The target is a START-like domain-containing protein from Bacteroidota.

Target sequence: MAAKKQQYQLEFVLSYSSFSALWDMISTPEGLEAWFADKAERTENNAIRFEWGGQQQTANIKNIKTNEYARFHWEDTPEKYFFEFRLAKNELTGELTLIITDFAFPDDMDDEKQLWESCVSNLCRVLGM

Starting nanobody, numbered sequentially along the chain: QVQLQESGGGLVQAGGSLRVSCAASGRLDNRWSTAWFRQAPGKEREFLAAMGGVGSTSYGDSVRGRFTISRDYAKNSVDLQLDGLRPEDTAVYYCAARAGPGDRRLPNWYGYWGQGTQVTVSS

All structures and binding effects described here are computed, and none is measured.

The first step pairs R98S with R104K in the binder's CDR3, and predicted binding stays put. Position 98 trades a salt bridge with target E112 for a hydrogen bond to Q55, while K104 bridges target D111 and E112 instead of D108 and D111. The lysine may compensate for the lost pairing with E112. The starting design remains the reference.

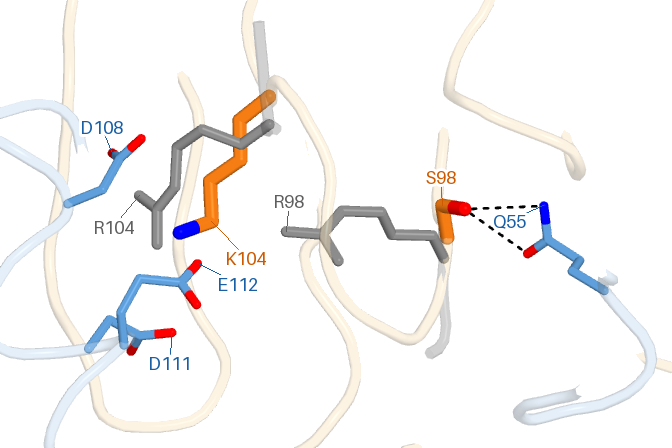
R98S and R104K near target Q55, D108, D111 and E112, with old side chains gray, new ones orange and target residues blue. Dashes in these pictures mark polar contacts in a single prediction; the discussion ignores those that don't recur across predictions.

In the model, S56P in CDR2 appears to leave the nanobody worse at binding. Serine lies against target D111 and hydrogen-bonds to it, whereas the variant cannot be placed reliably. Proline lacks both a hydroxyl and a backbone NH and may distort the loop. It is not kept.

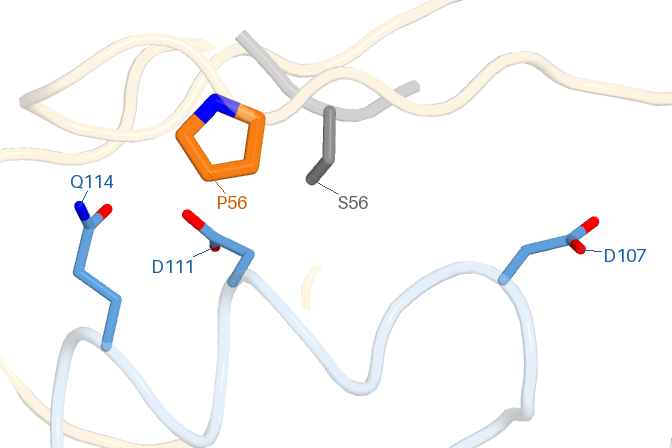
S56P with target D107, D111 and Q114.

With G55K, also in CDR2, predicted binding is likely equal to that of the reference. Glycine only grazes target D111, lysine finds no lasting partner, and binder S56 loses its hydrogen bond to D111. The added charge apparently goes unused, and glycine stays.

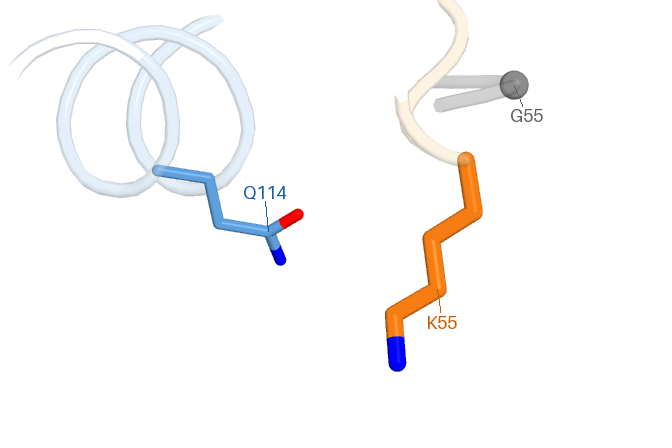
G55K with target Q114.

Next, L106N in CDR3 is examined, and predicted binding is enhanced by it. Neither residue holds a contact with the target, so the interface does not explain the gain, though a polar side chain may suit the loop better. This variant becomes the reference.

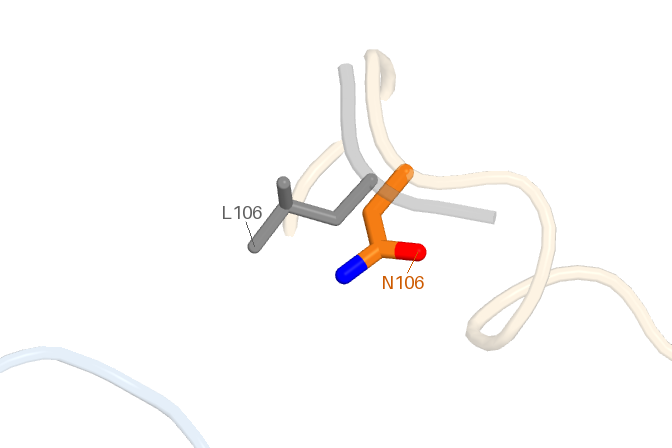
L106N, with no target residue close enough to draw.

When G53S in CDR2 is combined with R98P, predicted binding goes down sharply. Beforehand, binder G53 and R98 only brush target D111 and Q55, respectively; afterwards, no dependable arrangement of the complex emerges. Either replacing a flexible glycine or introducing a rigid proline could disturb a loop, and both substitutions are dropped.

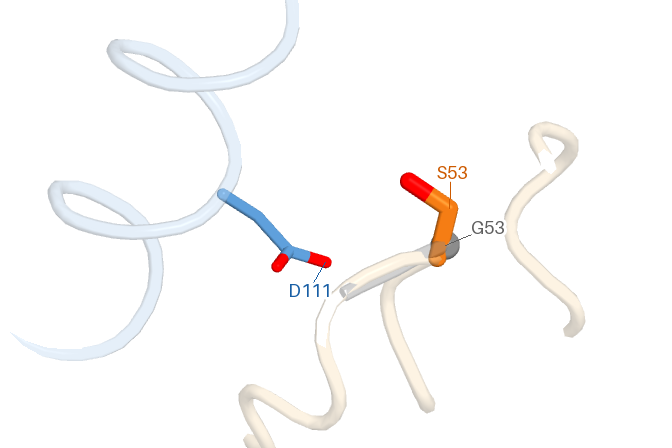
G53S near target D111, with the variant laid onto the earlier design's pose.

W109R in CDR3 appears to make the modelled nanobody a better binder. Tryptophan rests against target Q57, W74 and T77. Arginine keeps the backbone hydrogen bond to Q55, hydrogen-bonds to Q57 and forms a salt bridge with D76, suggesting that this largely polar patch suits a long hydrogen-bond donor. R109 joins the reference.

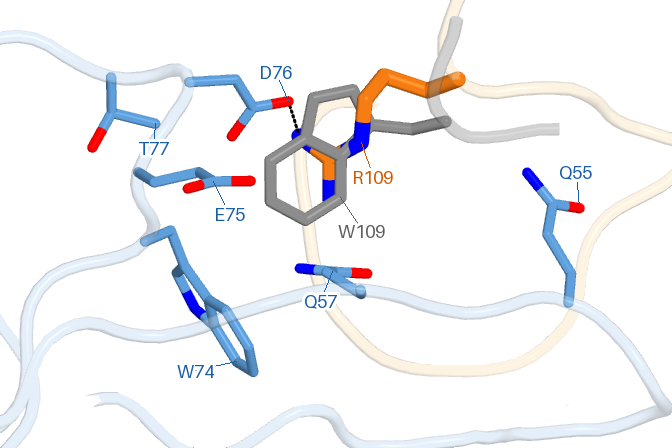
W109R with target Q55, Q57, W74, E75, D76 and T77.

For V54S in CDR2, predicted binding is likely weaker than that of the reference. Valine sits against target D111 and Q114. Serine retains the Q114 contact and hydrogen-bonds to D111, but binder G53 and S56 lose their backbone hydrogen bonds to that aspartate. Valine's bulk may help seat the loop, and it is retained.

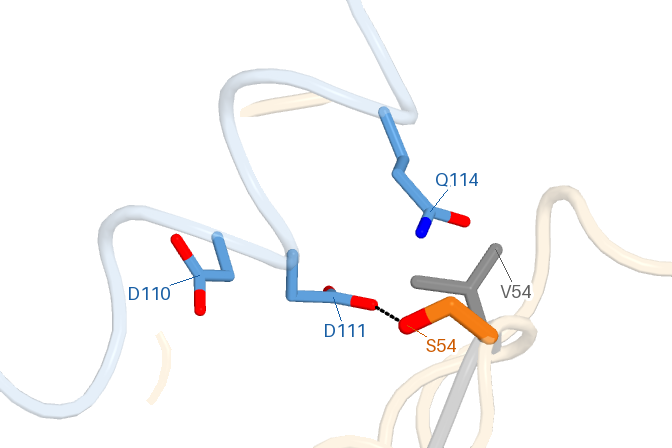
V54S with target D110, D111 and Q114.

The following step examines P101F in CDR3, which enhances predicted binding. Proline touches target W52, W74 and L115; phenylalanine also reaches F36, W116 and C119, and its backbone hydrogen-bonds to Q57. The ring probably fills this aromatic, hydrophobic pocket more completely. F101 is carried forward.

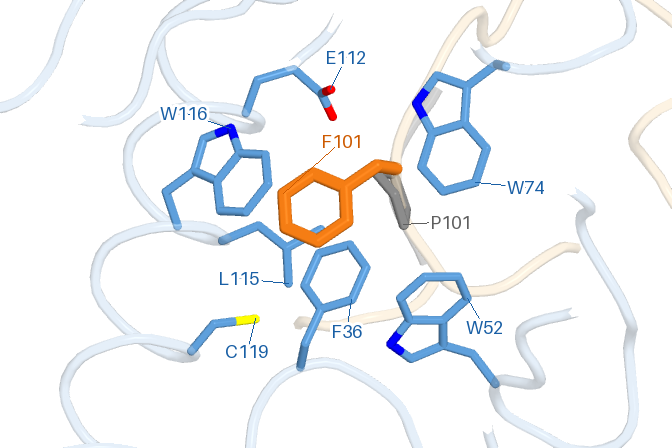
P101F among target F36, W52, W74, E112, L115, W116 and C119.

With G111L in CDR3, predicted binding goes down. The backbone hydrogen bond to target Q55 survives and leucine adds contact with that glutamine, but binder R109 no longer lies against target D76. A bulky side chain may shift this stretch of the loop, and the reference keeps glycine.

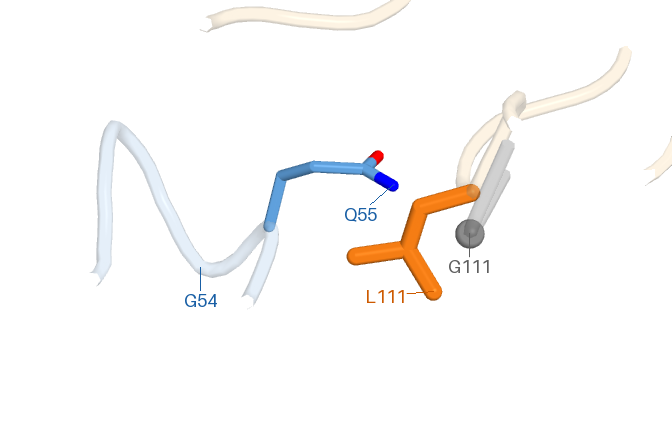
G111L with target G54 and Q55.

In the model, G52D in CDR2 appears to leave the nanobody much worse at binding. Where glycine scarcely meets target D111, aspartate brings a like charge close. Binder R104 gains a salt bridge with D111, but binder G53 and V54 lose their backbone hydrogen bonds to it. Crowding, compounded by repulsion, is a plausible cause, and the substitution is discarded.

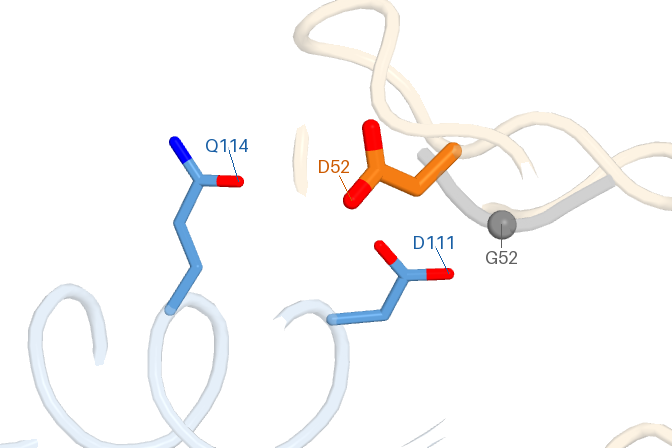
G52D with target D111 and Q114.

For S56R together with R98F, predicted binding is likely stronger than that of the reference. R56 gives up serine's hydrogen bonds to target D111 but lies along D110 and D111, forming a salt bridge with D110. F98, like the arginine before it, hardly reaches target Q55. Binder R109 loses its bridge to D76 and gains a hydrogen bond to Q57. The new charge pair suits this acidic helix, though neither substitution is tested alone. Both enter the reference.

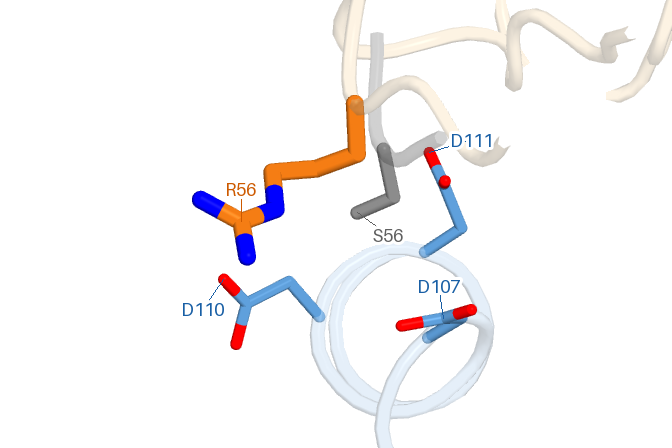
S56R with target D107, D110 and D111.

Here F101W is examined, and predicted binding is greatly diminished by it. Tryptophan touches the same target residues as phenylalanine (F36, W52, E112, L115, W116 and C119) and adds a backbone hydrogen bond to Q57, while binder G111 loses its bond to Q55. These changes hardly explain so large a fall, but the bigger ring may overfill the pocket. F101 stays.

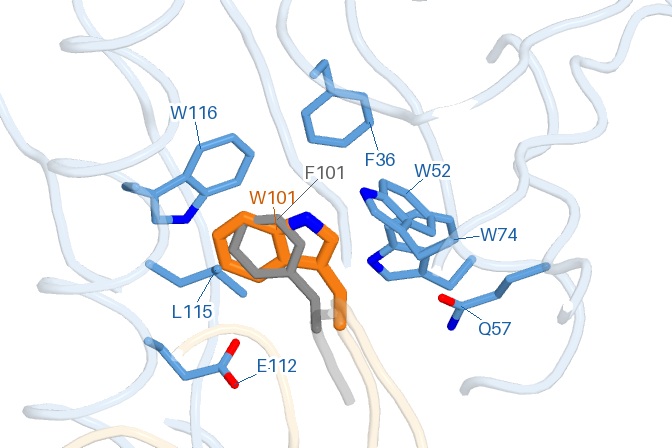
F101W among target F36, W52, Q57, W74, E112, L115 and W116.

When G53A in CDR2 accompanies Y112T in CDR3, predicted binding goes down. Alanine preserves the backbone hydrogen bond to target D111. Tyrosine's bond to the backbone of target G53 gives way to one from threonine to Q55, and binder A97 gains a backbone bond to Q55 as R109 loses its own. This rearrangement may be less favorable, but the alanine could also be responsible. Neither is kept.

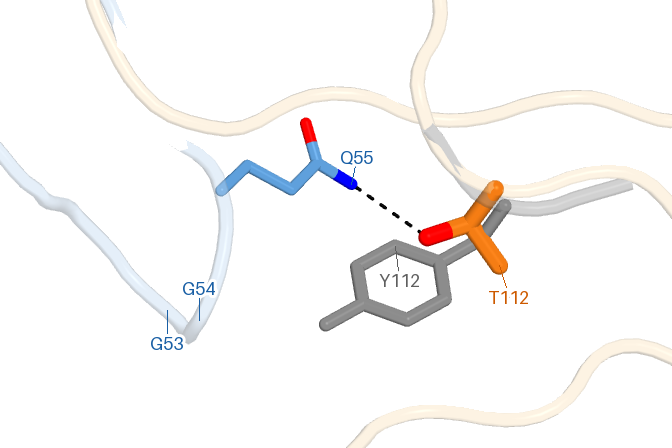
Y112T with target G53, G54 and Q55.

D103S and R104Y together in CDR3 appear to leave the modelled nanobody far worse at binding. Serine removes a like charge near target D108 but loosens contact with F105. Tyrosine still lies against target D108 and D111, yet offers a hydrogen bond to D111 in place of salt bridges to D108 and E112. Lost positive charge is a likely cause, consistent with lysine being tolerated earlier, although the two effects are not separated. The reference is unchanged.

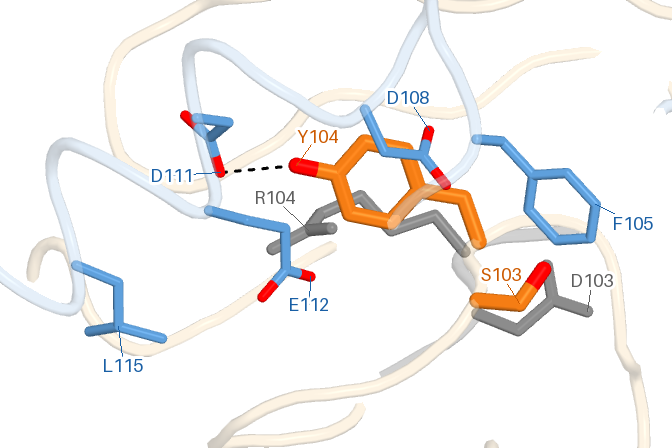
D103S and R104Y with target F105, D108, D111, E112 and L115.

With G52Y, predicted binding is likely far weaker than that of the reference. Unlike glycine, tyrosine presses against target D108 and D111 and hydrogen-bonds to D108. However, binder R31, V54 and F101 lose contact with target L115, Q114 and E112, respectively. Since charged and neutral replacements both fare badly, position 52 probably has little room for a side chain. Glycine is retained.

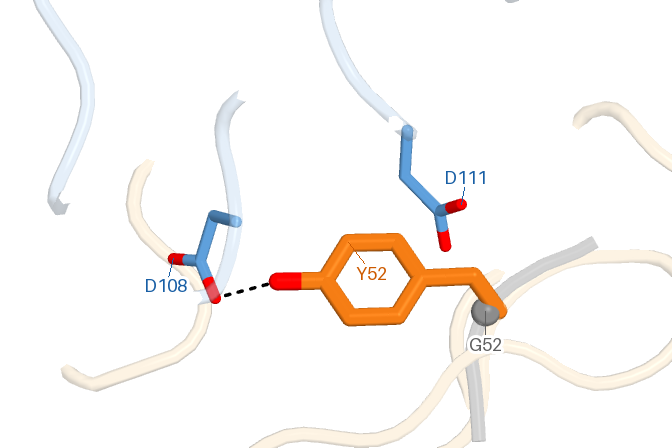
G52Y with target D108 and D111.

The best design overall carries S56R, R98F, P101F, L106N and W109R. It is predicted to bind far better than the starting nanobody, with a confidently modelled interface.

Final sequence: QVQLQESGGGLVQAGGSLRVSCAASGRLDNRWSTAWFRQAPGKEREFLAAMGGVGRTSYGDSVRGRFTISRDYAKNSVDLQLDGLRPEDTAVYYCAAFAGFGDRRNPNRYGYWGQGTQVTVSS

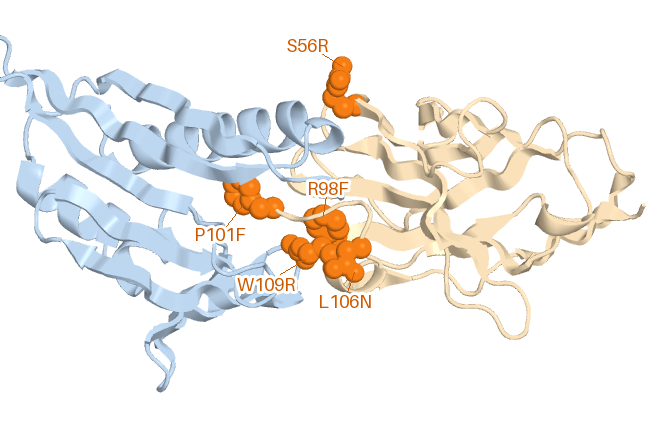
The whole final complex, with the target pale blue, the binder pale orange and side chains that differ from the start as orange spheres.

Against this target, the predictions favor a fitted hydrophobic anchor supported by charged and polar contacts. Binder position 101 supplies the anchor, with phenylalanine preferred to both proline and tryptophan in the pocket around target F36, W52, L115 and W116. Basic side chains suit the acidic surface: binder R56 pairs with target D110, R104 with D108 and E112, R105 with D107, and R31 with D38, although the last two pairings are never tested by substitution. Along the target's Q55 and Q57, the model favors arginine at binder position 109 and glycine at 111. Asparagine is preferred to leucine at 106, without any evident contact.

In CDR2, the predictions favor glycine at 52 and valine at 54, which appear to let the loop's backbone hydrogen-bond to target D111. They argue against acidic or bulky residues at 52, proline at 56 and, less certainly, replacing binder G53 or removing the positive charge at 104. A new contact offers little predicted benefit when it comes at the expense of those made by neighboring residues.